# Minibinder variants against a PPOX class F420-dependent oxidoreductase

The target was a PPOX class F420-dependent oxidoreductase from the Terrabacteria group.

Target sequence: MSAPTFRSLGDEAFVSLTTFRRSGEPVSTPVWIAPDGDALAVRTTAATGKVKRLRNSSRAQLRPSTRSGKVDPAVEPVEVVAEVLMDPAELQRLTPNFVRKYGVQYRIFMLIERLFANKQRQVVVLHIKPASPTAG

Starting minibinder: SLPEKALKLFEKLLRIFEENAGDVALAERKVMKILKGLSPKDLKLFNLFAVMNGEPRDALDDFGFDPESDESPEAIFRREAQ

The two are predicted to dock like this:
Amino acid sequence: MSAPTFRSLGDEAFVSLTTFRRSGEPVSTPVWIAPDGDALAVRTTAATGKVKRLRNSSRAQLRPSTRSGKVDPAVEPVEVVAEVLMDPAELQRLTPNFVRKYGVQYRIFMLIERLFANKQRQVVVLHIKPASPTAG
Amino acid sequence: SLPEKALKLFEKLLRIFEENAGDVALAERKVMKILKGLSPKDLKLFNLFAVMNGEPRDALDDFGFDPESDESPEAIFRREAQ
Repeated sequence: MSAPTFRSLGDEAFVSLTTFRRSGEPVSTPVWIAPDGDALAVRTTAATGKVKRLRNSSRAQLRPSTRSGKVDPAVEPVEVVAEVLMDPAELQRLTPNFVRKYGVQYRIFMLIERLFANKQRQVVVLHIKPASPTAG
Repeated sequence: SLPEKALKLFEKLLRIFEENAGDVALAERKVMKILKGLSPKDLKLFNLFAVMNGEPRDALDDFGFDPESDESPEAIFRREAQ
């Protein structure tokens, strides 16, 4: 099995996003992911552990995963930097990217959640770039 | 049965988006009207049907569930249905 590349992760149905506690302890959760030009994007709620950890340290790792978060332990993670974008315009800009990848099911799921969601919940975008600058 | 009813509802919602492809806001308003007509229990069960059929566990974060938990969507469904 070939190792994933940064770009190939945008084609995976699910990826495992690993973020780190201040202690260095890794925490991994499965997420939806979509291409955003030469970058990748993840949609998540601001009041989650992954966002708290990314505000402390933007270092993260990605691997292909199953919907339940299982990863092939032989697969090397891709090192990335994830920036939390709070601007609602970024979420709106990226909605077509997620709909294109995951279908209208994405919109329906989000509408259902809004019906009983905590009205104070804020959705944010994780803007993801490779950790290592590319030479070319 | 519940799976059949949930599937028929889901197909109805998809058709609304197809019929209103040029006006997403209208499609969303029509879908919200239908969803608001569901009982709270039916809405929760329909949402868990959608999760079980392809949504990632990260989407459960929007319900306040712990994203670091290993709890399966089926276990969450049973807990929330009680």

All structures here were predicted, and the binding outcomes were computed from their interfaces rather than measured.

## L35E + K36L

Binder residues L35 and K36, both in helix 2, rested against target L115. The L35E + K36L variant was predicted to bind less avidly than the starting sequence, which remained the working design. It could not be placed reliably on the target. A carboxylate beside a leucine was plausibly unfavorable, although this step did not separate the two replacements.

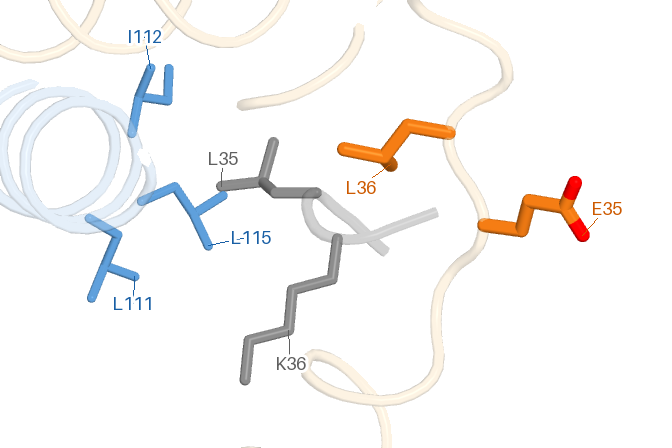
L35E + K36L laid onto the earlier pose, with old side chains in gray, new ones in orange and target L111, I112 and L115 in blue. In every panel, a dashed line is a polar contact in that particular model; the text follows the consensus of the predictions, so the two can differ.

## E28G

In binder helix 2, E28 formed a salt bridge with target R107 and touched target L111. The E28G mutant looked like a setback in the predictions and was dropped. Its position on the target was uncertain. Glycine removes the side chain and tends to destabilize helices, and either effect could have contributed.

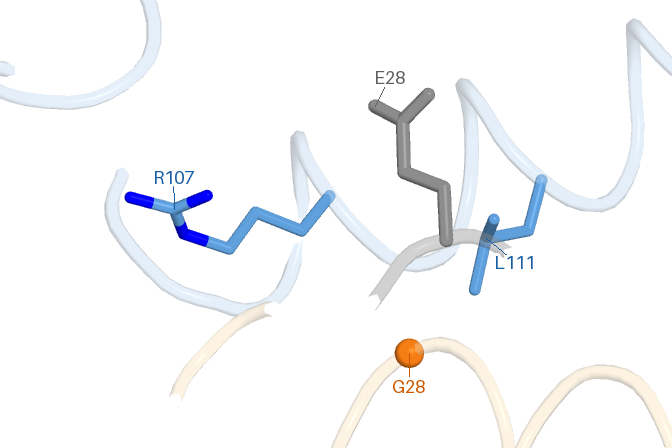
E28G with target R107 and L111.

## K36V

This step replaced only K36, a helix 2 neighbor of target L115. Relative to the working design, K36V was expected to bind about the same, and it was not kept. Valine only grazed L115, suggesting that the lysine's contact mattered little.

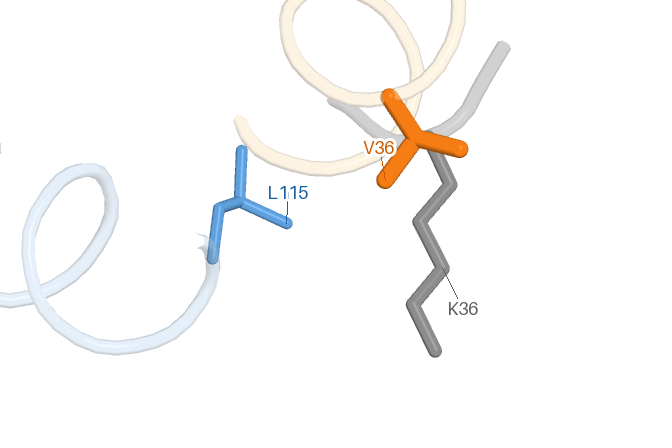
K36V beside target L115.

## E55F

Binder E55, in the loop between helices 3 and 4, lay against target F109 and made a backbone hydrogen bond with target R67. Predicted binding after E55F was far stronger, and the variant became the working design. The phenylalanine nestled among target W32, Q105, I108, F109 and I112, while binder P56 also gained contact with F109. This largely hydrophobic patch probably suited an aromatic ring much better than a carboxylate, which is costly to remove from water.

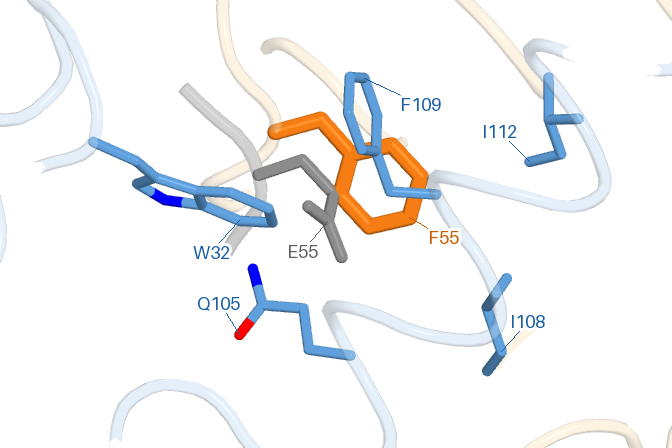
E55F among target W32, Q105, I108, F109 and I112.

## F10N + F63W

Binder F10 in helix 1 lightly brushed target Q105 and I108, and binder F63 in helix 4 contacted target F116. Modeling suggested that, upon F10N + F63W, the binder lost affinity, so neither replacement was kept. N10 hydrogen-bonded to Q105 and W63 stayed on F116, but binder F55 lost I108 and binder P56 lost target F109. A polar residue in helix 1, a bulkier ring disturbing the loop, or both could have been responsible.

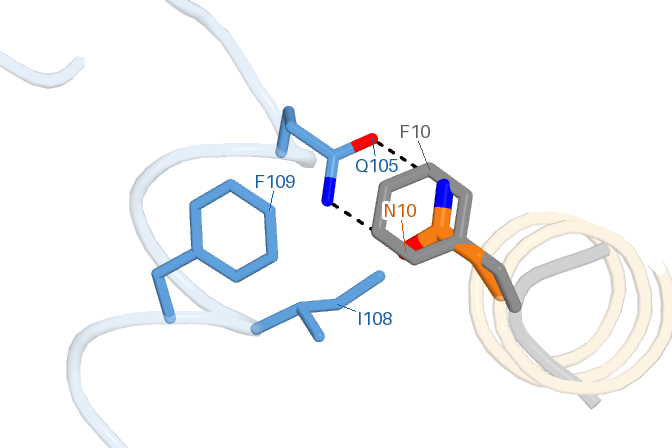
F10N with target Q105, I108 and F109.

## L35V

In the working design, L35 of helix 2 sat against target L111 and I112. The L35V variant was predicted to bind far worse and was discarded. No dependable binding mode emerged. Valine is hydrophobic but shorter than leucine and less favorable in a helix, so hydrophobicity alone was apparently insufficient here.

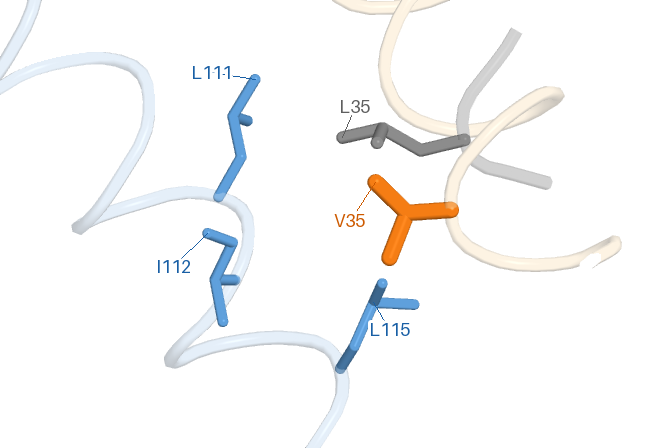
L35V with target L111, I112 and L115.

## G54H

G54, at the end of binder helix 3, made backbone hydrogen bonds with target W32 and Q105. The G54H variant was expected to bind far more avidly than the working design and took its place. The histidine lay against Q105. Binder F10 also closed on Q105, binder N53 gained a backbone hydrogen bond with target R67, and binder P56 reached target F14, although a few other contacts lapsed. The side chain may have both added contact surface and restrained a flexible backbone.

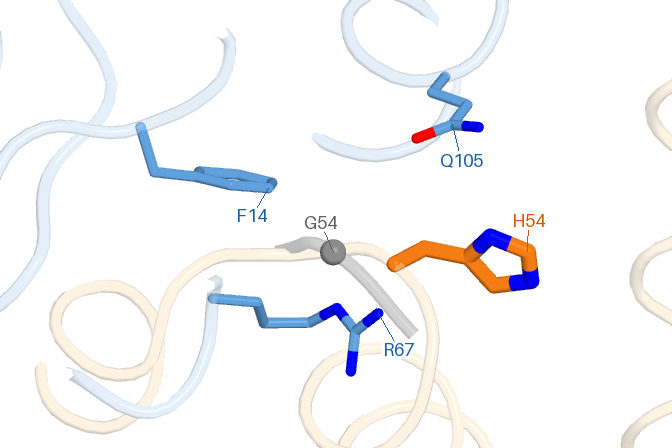
G54H with target F14, R67 and Q105.

## L35S

Binder L35 now touched target L111, I112 and L115. The L35S mutant looked weaker in the model and was set aside. Serine retained only L115, and the neighboring binder K36 lost its contact with that residue. As with the other replacements at this position, the likely cost was the loss of leucine's fit against a nonpolar helix face.

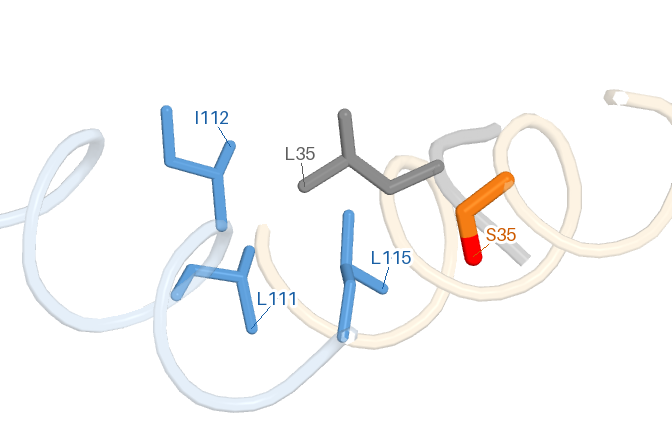
L35S with target L111, I112 and L115.

## N47A + H54Y

In binder helix 3, N47 contacted target F116 and H54 contacted target Q105. Relative to the working design, N47A + H54Y was predicted to bind better, and both replacements were carried forward. Each new residue kept its predecessor's partner, while binder P56 gained target P30 and binder D62 formed a salt bridge with target R121. Alanine favors helices and suits a nonpolar neighbor, and tyrosine offers a broader ring, but the gain could not be assigned to either alone.

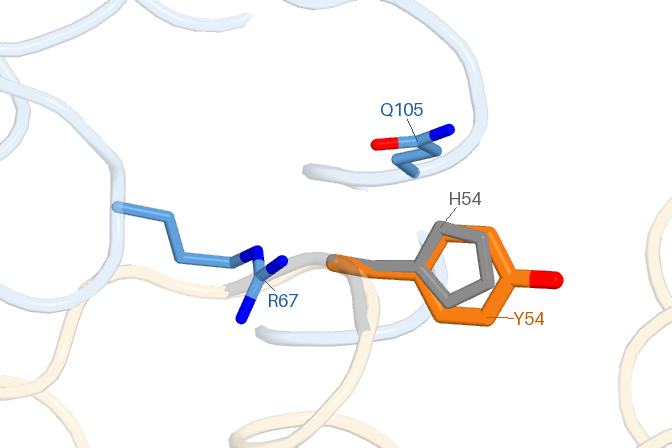
H54Y with target R67 and Q105.

## F17V

F17 in binder helix 1 covered target V104, R107 and I108. Modeling suggested that the binder retained its affinity upon F17V, and the working design was unchanged. Valine reached only V104, and binder E28 lost its salt bridge with R107, while binder L35 gained target L115. Neither the ring nor that salt bridge appeared essential, so the earlier E28G result may have reflected more than a lost charge.

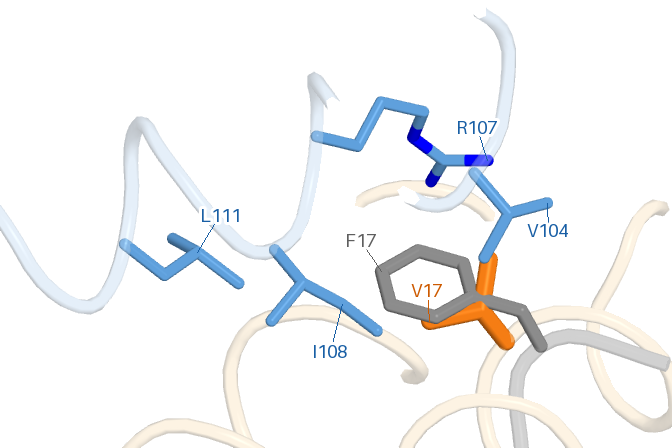
F17V with target V104, R107, I108 and L111.

## F10L + R57E

Binder F10 leaned on target Q105 and I108. Binder R57, in helix 4, touched target P30 and shared a backbone-to-backbone hydrogen bond with target R67. Computed binding after F10L + R57E was far weaker, and the pair was rejected. L10 scarcely reached I108, and binder Y54 lost Q105. E57 left P30 but kept the backbone bond, touched target S68 and formed a salt bridge with R67. Lost packing may have outweighed the new charge pair, though neither replacement was tested alone.

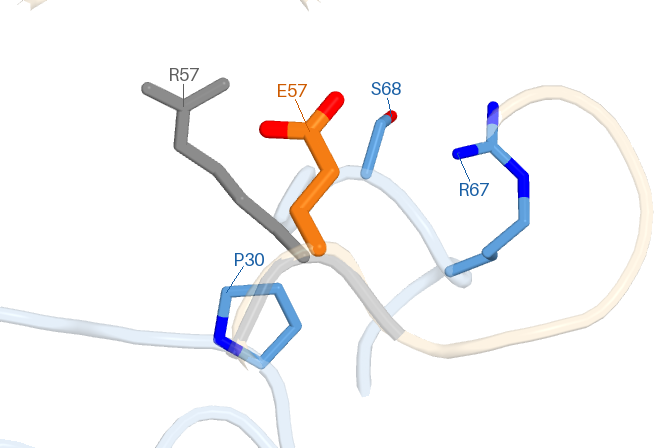
R57E with target P30, R67 and S68.

## Y54F

Binder Y54 rested on target Q105 at the end of helix 3. The Y54F variant was predicted to bind about as well, and tyrosine was retained. Phenylalanine made the same contact, implying that the ring sufficed without the hydroxyl.

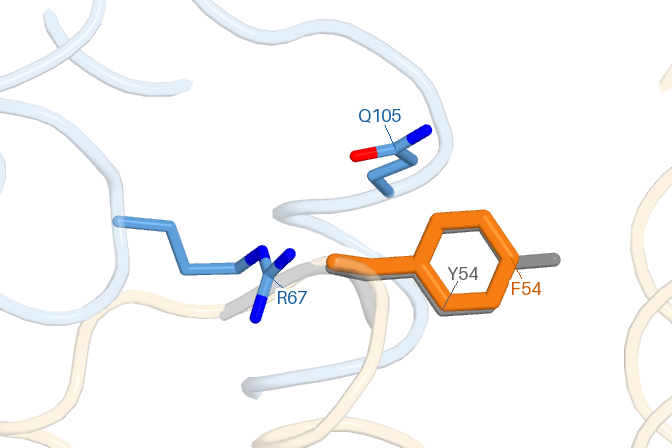
Y54F with target R67 and Q105.

## D62A + E68D

D62 in binder helix 4 formed salt bridges with target R43 and R121 and touched target F109 and the like-charged E113. Binder loop residue E68 contacted target V27 and paired with target R53. The D62A + E68D variant was expected to bind about as well as the working design and was not adopted. A62 still touched F109 and E113, while D68 kept both partners and added a hydrogen bond to target T29. Relief of repulsion or the new bond may have offset the missing salt bridges.

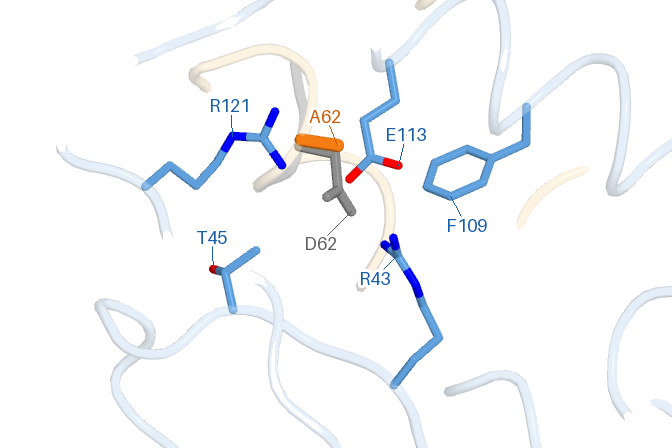
D62A with target R43, T45, F109, E113 and R121.

## V24I + D62S

V24 in binder helix 2 touched target R107, and binder D62 lay among target R43, F109, E113 and R121. In the predictions, the V24I + D62S mutant looked like a wash, leaving the working design in place. I24 stayed on R107, and S62 gave up the salt bridges but hydrogen-bonded to E113. Again, the aspartate seemed to offer little net benefit amid mixed charges.

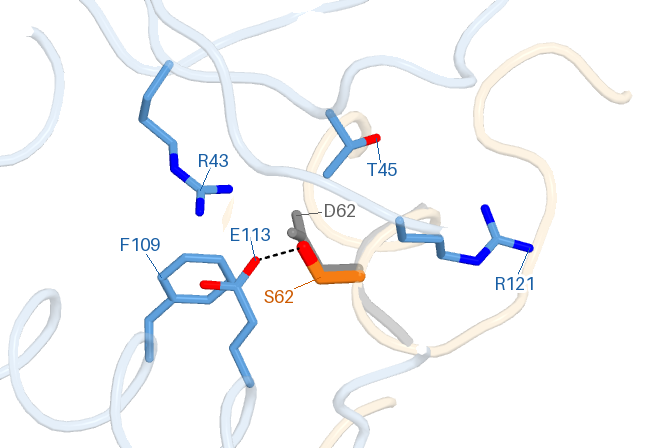
D62S with target R43, T45, F109, E113 and R121.

## F63H

F63 in binder helix 4 pressed against target F109, I112, E113 and F116. Relative to the working design, F63H was predicted to bind worse and was not kept. Histidine held only I112 and F116. Its smaller, more polar ring probably covered this mostly hydrophobic surface less well.

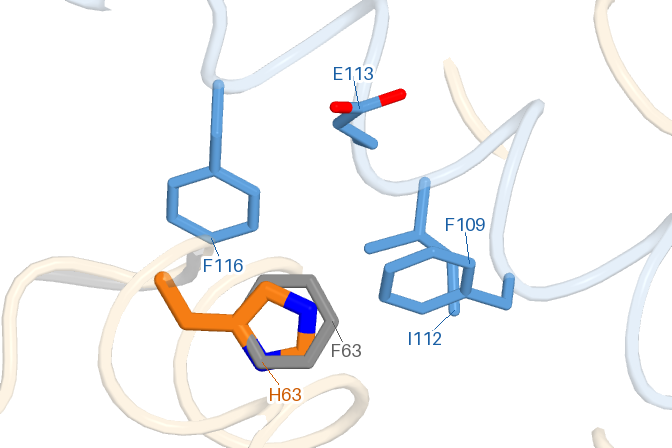
F63H with target F109, I112, E113 and F116.

## F46Y + F55I

Binder F46 in helix 3 touched target I112, and binder F55 spanned target W32, F109 and I112. Modeled binding after F46Y + F55I was far weaker, and both phenylalanines stayed. Y46 made no consistent target contact, I55 reached only W32 and F109, and binder N53 and R57 lost their backbone bonds with target R67. Removing the ring at position 55 was a plausible cause, but the added hydroxyl at position 46 could also have contributed.

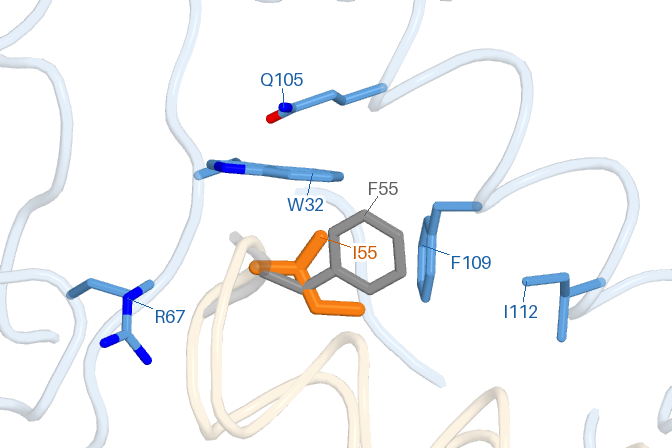
F55I with target W32, R67, Q105, F109 and I112.

## F46I

This step changed only binder F46, whose sole target partner was I112. Modeling suggested that affinity was retained upon F46I, and the replacement was not carried forward. Isoleucine had no stable target contact, and binder F55 also slipped off I112. These contacts seemed dispensable, so their loss alone did not explain the preceding result.

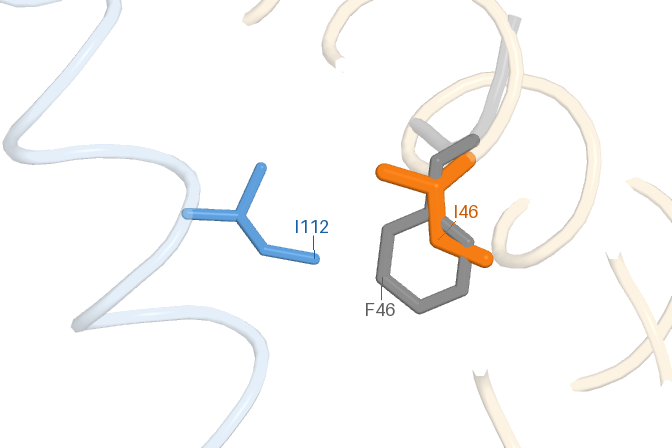
F46I beside target I112.

## F55M + F63A

Binder F55 and F63 shared target F109 and I112, with the former also on target W32 and the latter on target E113 and F116. The F55M + F63A variant was predicted to bind far worse and was discarded. M55 kept W32 and F109, A63 had no lasting contact, and binder R57 and D58 lost interactions with target P30. Removing both rings probably left the hydrophobic patch underfilled, though their separate contributions were unresolved.

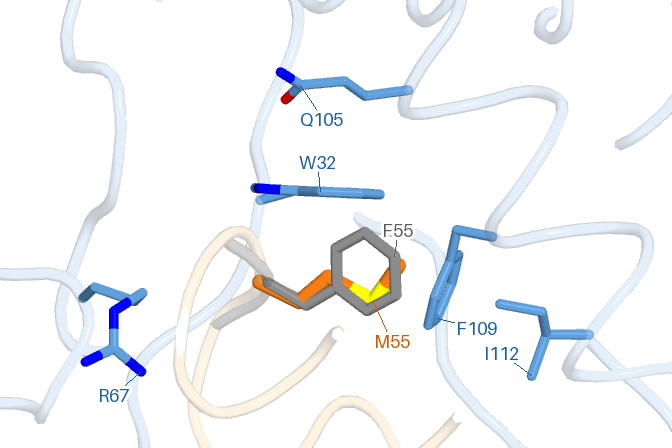
F55M with target W32, R67, Q105, F109 and I112.

## N47A + G54Y + E55F

The best design in the series carried these three replacements and was predicted to bind far better than the start, with a confidently modeled interface.

Final sequence: SLPEKALKLFEKLLRIFEENAGDVALAERKVMKILKGLSPKDLKLFALFAVMNYFPRDALDDFGFDPESDESPEAIFRREAQ

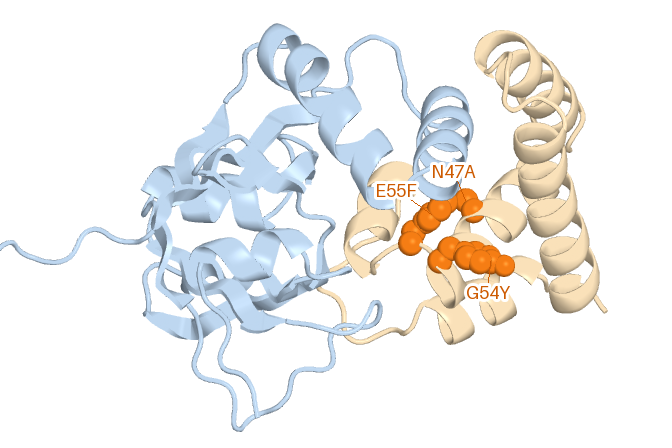
The whole final complex, with the target in pale blue, the binder in pale orange and the side chains that differ from the start as orange spheres.

The predictions favored hydrophobic coverage of target W32 and the target helix face running from V104 to F116. On the binder, this meant phenylalanine at positions 55 and 63, leucine at 35, and a ring at 54 against target Q105, where tyrosine and phenylalanine served about equally. Alanine at 47 was favored together with tyrosine at 54. Binder F10 and R57 appeared worth keeping, although they were changed only in paired replacements. Backbone hydrogen bonds with target R67 and P30 accompanied this packing.

Binder positions 17, 24, 36, 46, 62 and 68 each tolerated at least one replacement, and individual salt bridges were a poor guide to predicted affinity. The predictions argued against glycine at binder positions 28 and 54, a shorter or polar residue at 35, a carboxylate at 55, and a smaller, more polar ring at 63.